The target is an SseB N-terminal domain-containing protein from Streptomyces, possibly just one domain of it. The site spans several strands, a helical stretch and nearby loops, and the binder is an antibody Fv. Every structure and binding effect here comes from computation, not experiment.

Target sequence: MPLTEEIADMYAYEGDPAALIGEFRRTSVLVPVSDDALMTAEWGGIRWLYAFTDEDALNRFALTRGSAPETRWQYVSALGARLLDVVVPAVQGPAGVALDAGSEQGMLFPPAPGIVPDSVAVRTDDGDQAPPDPAAATRPGGERI

Starting Fv: VH: QVQLLESGAELARPGASVKLSCKASGYRFTNSWMQWVRQRPGQGLEWIGAIAPNNGETRYSQKFKGKATLTADTSSSTASMQLSSLASEDSAVYYCAREFVSIDYWGQGTSVTVSS VL: DIQMTQSPSSLSASLGGKVTITCKANQDIYNELAWYQHKPGKGPRLLIYYAKYLHSGISSRFSGSGSGRDYSFSISNLEPEDAATYYCLQVLSKPLTFGGGTKLEIK

A model of the two together, with the target as the first chain:
Amino acid sequence: MPLTEEIADMYAYEGDPAALIGEFRRTSVLVPVSDDALMTAEWGGIRWLYAFTDEDALNRFALTRGSAPETRWQYVSALGARLLDVVVPAVQGPAGVALDAGSEQGMLFPPAPGIVPDSVAVRTDDGDQAPPDPAAATRPGGERI
Amino acid sequence: QVQLLESGAELARPGASVKLSCKASGYRFTNSWMQWVRQRPGQGLEWIGAIAPNNGETRYSQKFKGKATLTADTSSSTASMQLSSLASEDSAVYYCAREFVSIDYWGQGTSVTVSS
Amino acid sequence: DIQMTQSPSSLSASLGGKVTITCKANQDIYNELAWYQHKPGKGPRLLIYYAKYLHSGISSRFSGSGSGRDYSFSISNLEPEDAATYYCLQVLSKPLTFGGGTKLEIK
């Protein structure tokens, strides 16, 4: 099942988190970059790497950040698995991926066991599992790392 | 702009050790893996290993375990590789390379010559 | 370990022409493959990542394609500065492994 359908199922309370993670890992996503740095937001003590399912999702996010409609953000393509297994472990501090931020169907992949490598996973209490709102990370240009 | 500046050429005797350095600038050193690659004379490129400077995590080609030791100094933005028990087959040009999302920027290479 | 078989090992071509280089993996690598240009005395230069995307600042004369085990790299409208050795690199699993290289001469 495609990643967008797995996400939609989560929003419909019919989702399978393991299938969602697996499908994200097999999906090529767009990763915005600026001056050889990733675009991120810090939220809840976690560094969130932005990723987008397609150019429309990226462009909608850019509009929420105040970009002109004709502006084209730079990006690179990568598998979700590359972000979780390679990029996240290299980033200082706890890090995760925020997919399709600023949309109605965004998804967070936090630095938890089963999502990122155990060497960089952060364990949290149930009360600390409240999902951050990806749209709250709407600061202009994001933080660079 | 990303730059990786490698240390100067090394001439060593068999059995010695050398330490090569790679100074990074133009990006946040603690947010990328640093790769190490060599090229022996007349040969292709060969992966040695990688280090994540943020936490010191390393990965090695099995061929280079015990031969190469990777370290990183975040205060100087410098990755280093020590080559131990040098032999003539260790004579090569050694490169460092940054892995951002891909392995995209490379140093100029350090020549190591092991003289018998 | 993943083995990369790169062909040809050398080739010679005329200015303005087109060349194609191939890499074949001994298992599926899911487009986790990059192409590099290497000139003597310099570090390698990334041209193509994820099998098909141009790295920033790289001419569209360079292109990549393929899937599964079979990958191709092409240079169109050859220029004198394209004389170099070209390598593929698989980045799916450690150890990372290069193809054997292709030395391109411009005559």

Numbering runs sequentially along each chain. Binder residues are marked HC (heavy chain) or LC (light chain), and unmarked residues belong to the target. Each step tests a mutation on the incumbent, the best design so far.

## Step 1: HC A52I

The HC A52I variant is predicted to bind less readily than the starting design. The CDR-H2 alanine only grazes P89 and A90, and isoleucine yields no reliable pose. There may be too little room for a larger, branched side chain.

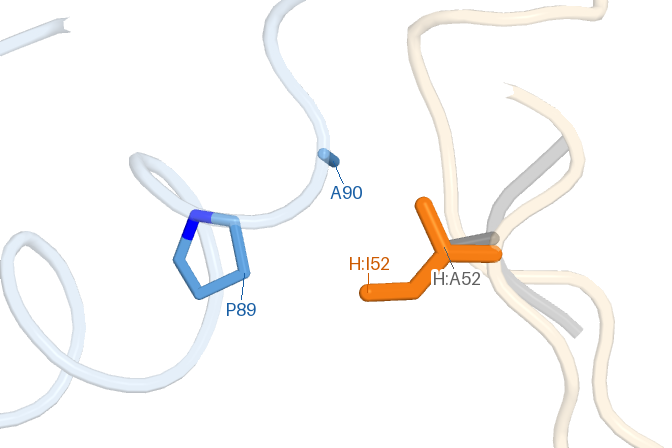
HC A52I beside P89 and A90, with the old side chain gray, the new one orange and target residues blue. Only one of the repeated predictions is pictured each time, with dashes for its possible hydrogen bonds; the text counts only contacts that most of the models share.

## Step 2: HC N31D

HC N31D is probably tighter than the incumbent in the model. The CDR-H1 asparagine rests against V91 and hydrogen bonds to the Q92 backbone. Aspartate keeps the V91 contact and forms a salt bridge with R47. Adding a complementary charge at nearly the same size likely outweighs losing that hydrogen bond here, along with HC N54's packing on A90. The mutation carries forward.

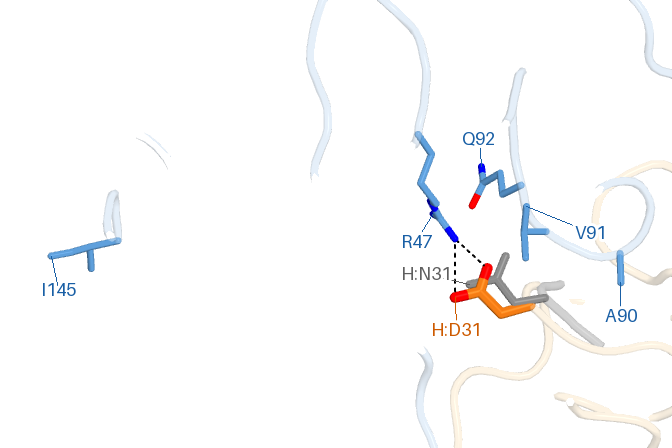
HC N31D with R47, A90, V91 and Q92.

## Step 3: HC V101W

With HC V101W, predicted affinity is far lower. This CDR-H3 valine sits against V76 while its backbone hydrogen bonds to R82. Tryptophan cannot be docked with confidence, which suggests its indole is too bulky for the space.

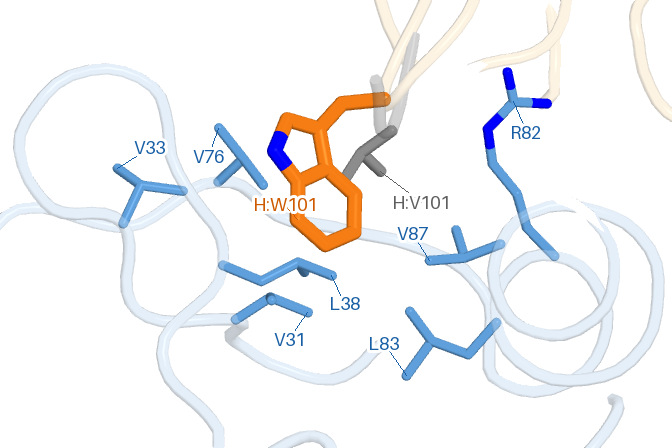
HC V101W among V31, V33, L38, V76, R82, L83 and V87.

## Step 4: LC E32D

Where LC E32D is made, computed affinity climbs. The CDR-L1 glutamate touches L79 and pairs with R82. Aspartate keeps only the salt bridge, and HC N54 loses a hydrogen bond to the V91 backbone. Those losses don't explain a gain, but a shorter acid may hold R82 at less cost in flexibility. This becomes the incumbent.

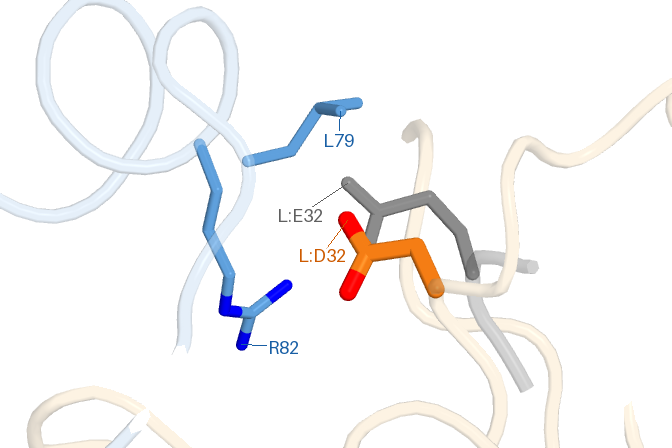
LC E32D next to L79 and R82.

## Step 5: HC F100G

For HC F100G, modelled binding is greatly diminished. The CDR-H3 phenylalanine lies across V33, D36, A37 and L38, whereas the glycine variant has no dependable pose. Removing the side chain presumably uncovers this mostly nonpolar patch and loosens the loop.

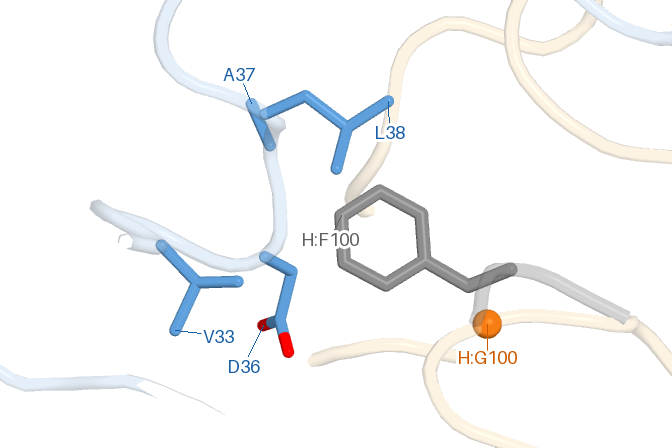
HC F100G laid onto the earlier pose, with V33, D36, A37 and L38.

## Step 6: HC F100L

HC F100L appears to improve predicted binding. Leucine retains the ring's contacts with A37 and L38 but gives up V33 and D36. HC Y105 now packs against D36 and hydrogen bonds to it. HC R98 loses its salt bridge to D36, while HC D104 no longer sits near that like charge. A smaller hydrophobe seems to cover enough of the patch while allowing a better arrangement around D36. The leucine is kept.

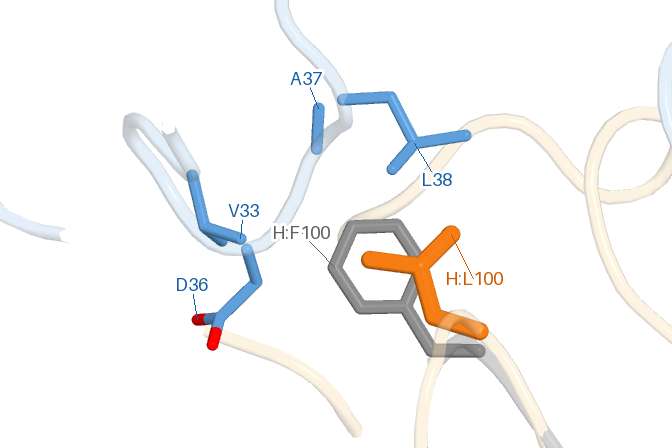
HC F100L against V33, D36, A37 and L38.

## Step 7: HC E57L

The HC E57L variant is expected to bind about as readily as the incumbent. In CDR-H2, glutamate brushes S119 and leucine packs against it. HC A52 gains contact with A90, HC N54 loses contact with V91, and a hydrogen bond to the P89 backbone passes from HC N54 to HC N55. These trades apparently cancel, and glutamate stays.

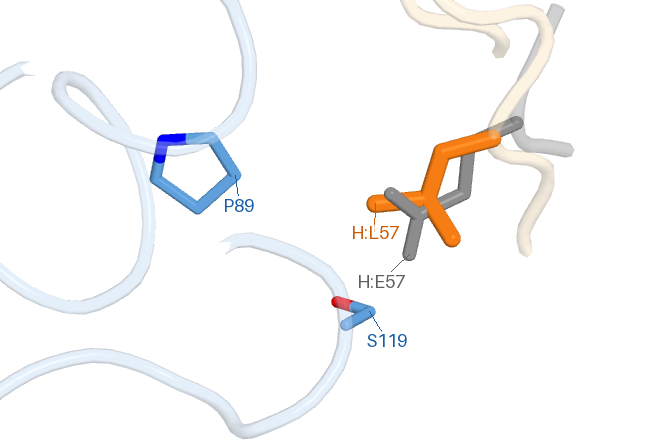
HC E57L near P89 and S119.

## Step 8: HC R98K

HC R98K is probably much looser, going by the prediction. Arginine at the base of CDR-H3 hydrogen bonds to the D36 backbone, but lysine makes no lasting target contact. The pose shifts, HC Y105 loses its hold on D36, and HC T30 stops packing on Q92. Charge alone seems insufficient, so arginine's reach and guanidinium geometry likely matter.

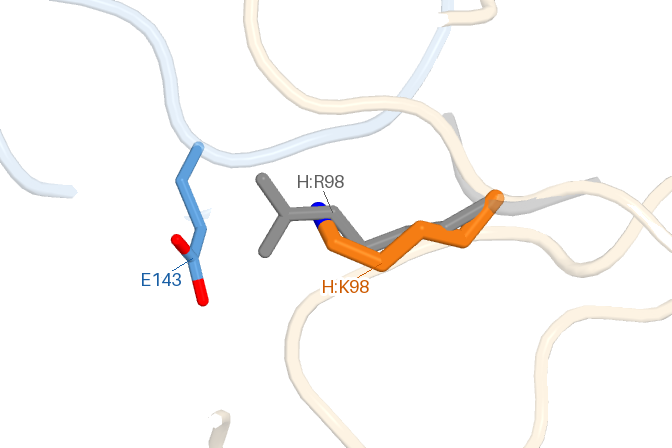
HC R98K with E143, showing the old binder laid onto the new pose.

## Step 9: HC T30P

Computed affinity is lower with HC T30P. The CDR-H1 threonine packs against Q92 and hydrogen bonds to it through both backbone and side chain. Proline keeps only the packing, and HC N54 loses contact with V91. Proline has neither a backbone NH nor a hydroxyl, which plausibly accounts for the drop.

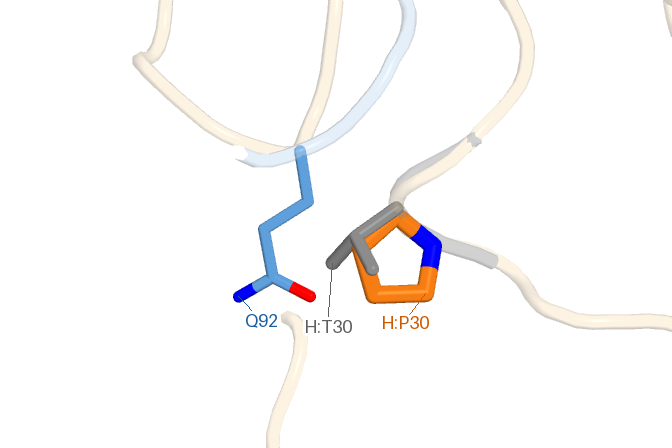
HC T30P beside Q92.

## Step 10: LC Y30L

With LC Y30L, modelled affinity holds steady. The CDR-L1 tyrosine just reaches L79, and leucine settles against it. The pairing suits both side chains but may be too peripheral to help, so the incumbent stands.

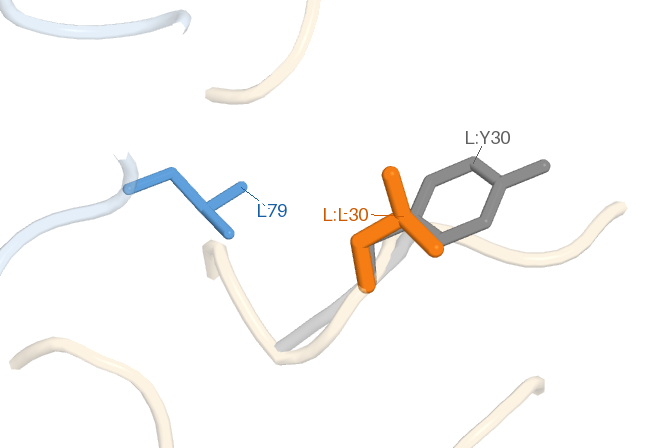
LC Y30L beside L79.

## Step 11: HC S102T

For HC S102T, predicted binding is preserved. This CDR-H3 serine has no persistent target contact, and threonine only skims V76. The extra methyl probably buries too little surface to count, and serine stays.

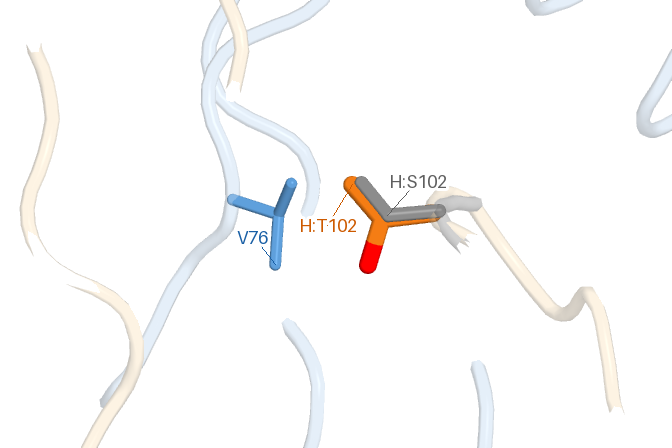
HC S102T near V76.

## Step 12: HC S32A

HC S32A appears to have little effect on computed binding. Both residues make only glancing contact with A90 from CDR-H1, so the hydroxyl seems dispensable. With nothing gained, the incumbent is unchanged.

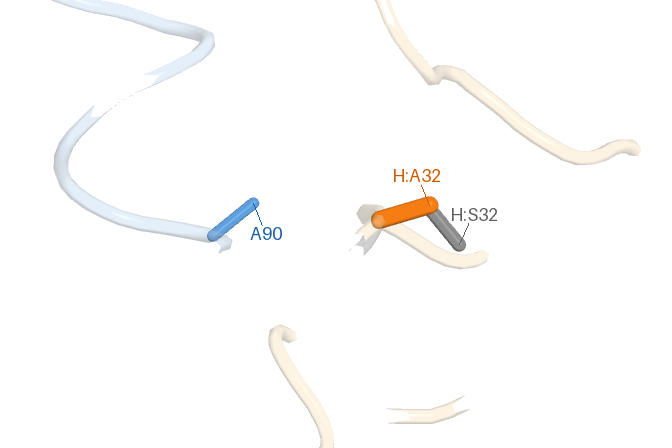
HC S32A near A90.

## Step 13: HC L100P

The HC L100P variant is predicted to bind far less readily. Leucine covers A37 and L38, while proline gives no trustworthy pose. Proline may bend CDR-H3 unfavorably and, like glycine, it lacks the projecting hydrophobic group that leucine and phenylalanine offer.

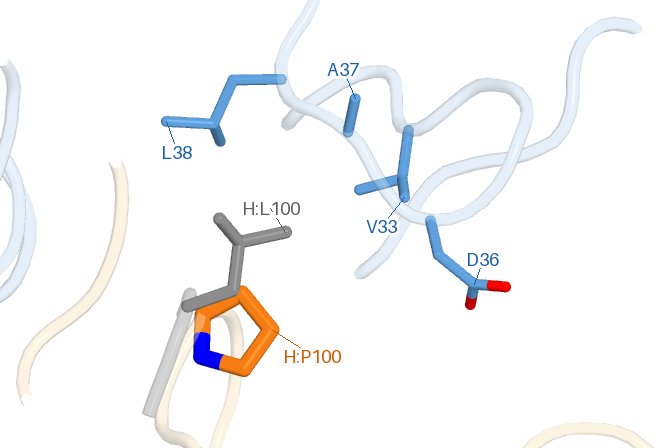
HC L100P laid onto the earlier pose, with V33, D36, A37 and L38.

## Step 14: LC D32G

LC D32G is probably far looser than the incumbent in the model. Glycine removes the carboxylate that pairs with R82, and the complex becomes uncertain. Since both glutamate and aspartate make that bridge, the acid looks essential, though added loop flexibility could also contribute.

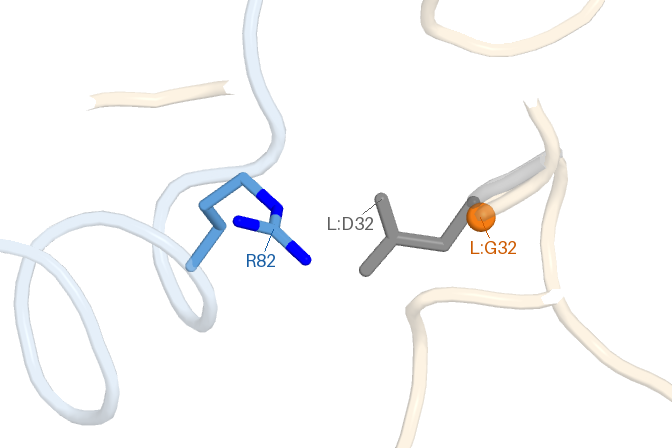
LC D32G laid onto the earlier pose, with R82.

## Step 15: HC V101N

Where HC V101N is made, expected affinity falls sharply. Valine contacts V76 and makes a backbone hydrogen bond to R82, but asparagine finds no convincing pose. It is close to valine in size, so the likely trouble is a polar amide in nonpolar surroundings.

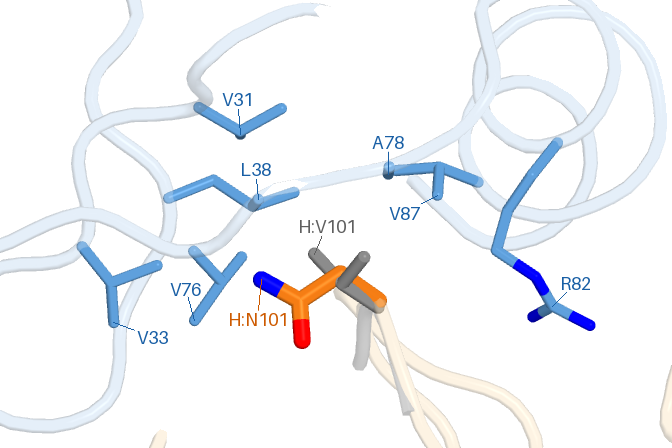
HC V101N laid onto the earlier pose, with V31, V33, L38, V76, A78, R82 and V87.

## Step 16: HC W33F

For HC W33F, predicted binding is heavily diminished. The CDR-H1 tryptophan lies against V86 and A90 and hydrogen bonds to the V86 backbone. Phenylalanine keeps both packing contacts but has no indole NH to donate. That missing bond is the likeliest cause, and a new backbone hydrogen bond between HC S32 and A90 does not compensate.

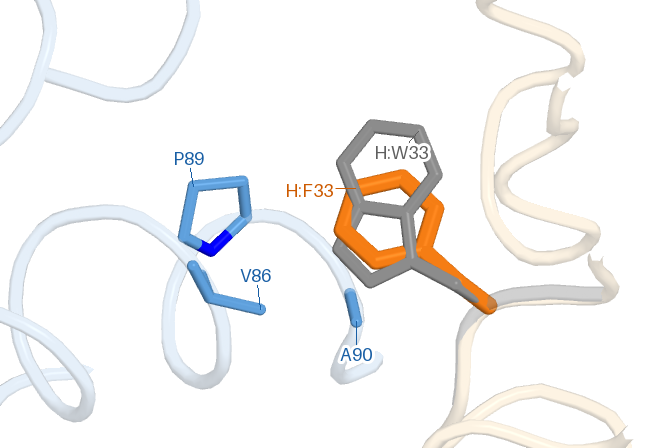
HC W33F with V86, P89 and A90.

## Step 17: HC V101M

HC V101M appears to impair modelled binding. Methionine keeps valine's V76 contact and backbone bond to R82, and also reaches V31, L38, L83 and V87. The wider contacts don't explain the loss. Taken with tryptophan and asparagine, it suggests this spot prefers a compact nonpolar residue, and that a long, flexible chain fits only at a cost.

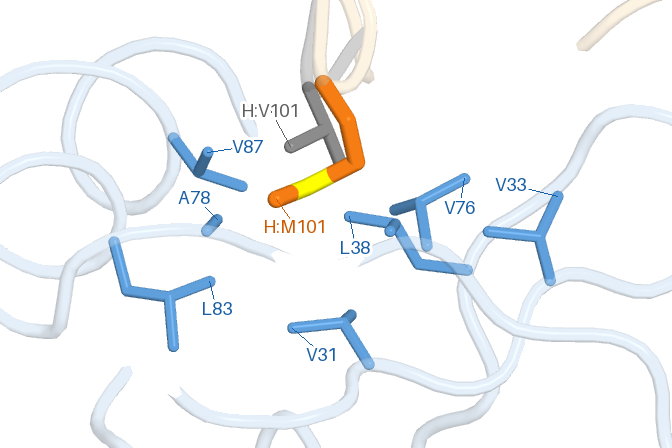
HC V101M among V31, V33, L38, V76, A78, L83 and V87.

## The resulting design

The best design is HC N31D + HC F100L + LC E32D. It is predicted to bind far better than the start, with a confidently modelled interface in which HC D31 both pairs with R47 and hydrogen bonds to the Q92 backbone.

Final Fv: VH: QVQLLESGAELARPGASVKLSCKASGYRFTDSWMQWVRQRPGQGLEWIGAIAPNNGETRYSQKFKGKATLTADTSSSTASMQLSSLASEDSAVYYCARELVSIDYWGQGTSVTVSS VL: DIQMTQSPSSLSASLGGKVTITCKANQDIYNDLAWYQHKPGKGPRLLIYYAKYLHSGISSRFSGSGSGRDYSFSISNLEPEDAATYYCLQVLSKPLTFGGGTKLEIK

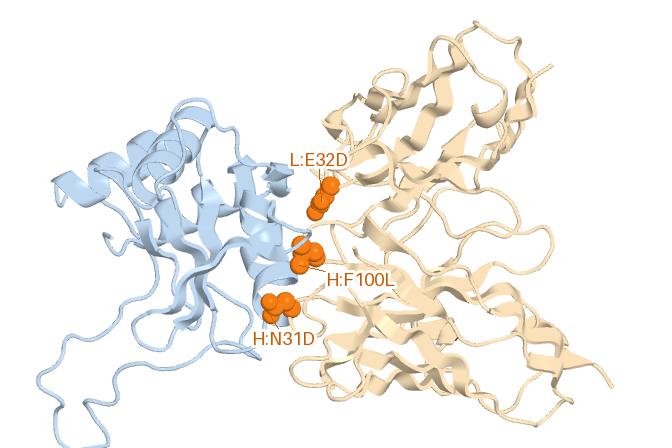
The final complex, with the target pale blue, the binder pale orange and side chains that differ from the start as orange spheres.

## What this target wants

The predictions favor short acids facing the target's arginines: HC D31 for R47 and LC D32 for R82. HC E99 and the backbones of HC V101 and LC V91 also engage R82. On the nonpolar strand surface, they favor leucine at HC 100, against A37 and L38, and compact valine at HC 101, against V76.

They also favor keeping specific hydrogen bonds: HC W33 to the V86 backbone, HC R98 to the D36 backbone and HC T30 to Q92. HC Y105 on D36, HC N54 along P89 to Q92, and LC Y49, LC Y50 and LC Y53 around S77 and L79 round out the interface, though none is mutated here.

The changes tried at HC 32, HC 57, HC 102 and LC 30 make little predicted difference. The modelling argues against added bulk at HC 52, glycine or proline at HC 100, larger or polar residues at HC 101, proline at HC 30 and losing the acid at LC 32. Even conservative-looking swaps, lysine at HC 98 and phenylalanine at HC 33, carry a large predicted cost.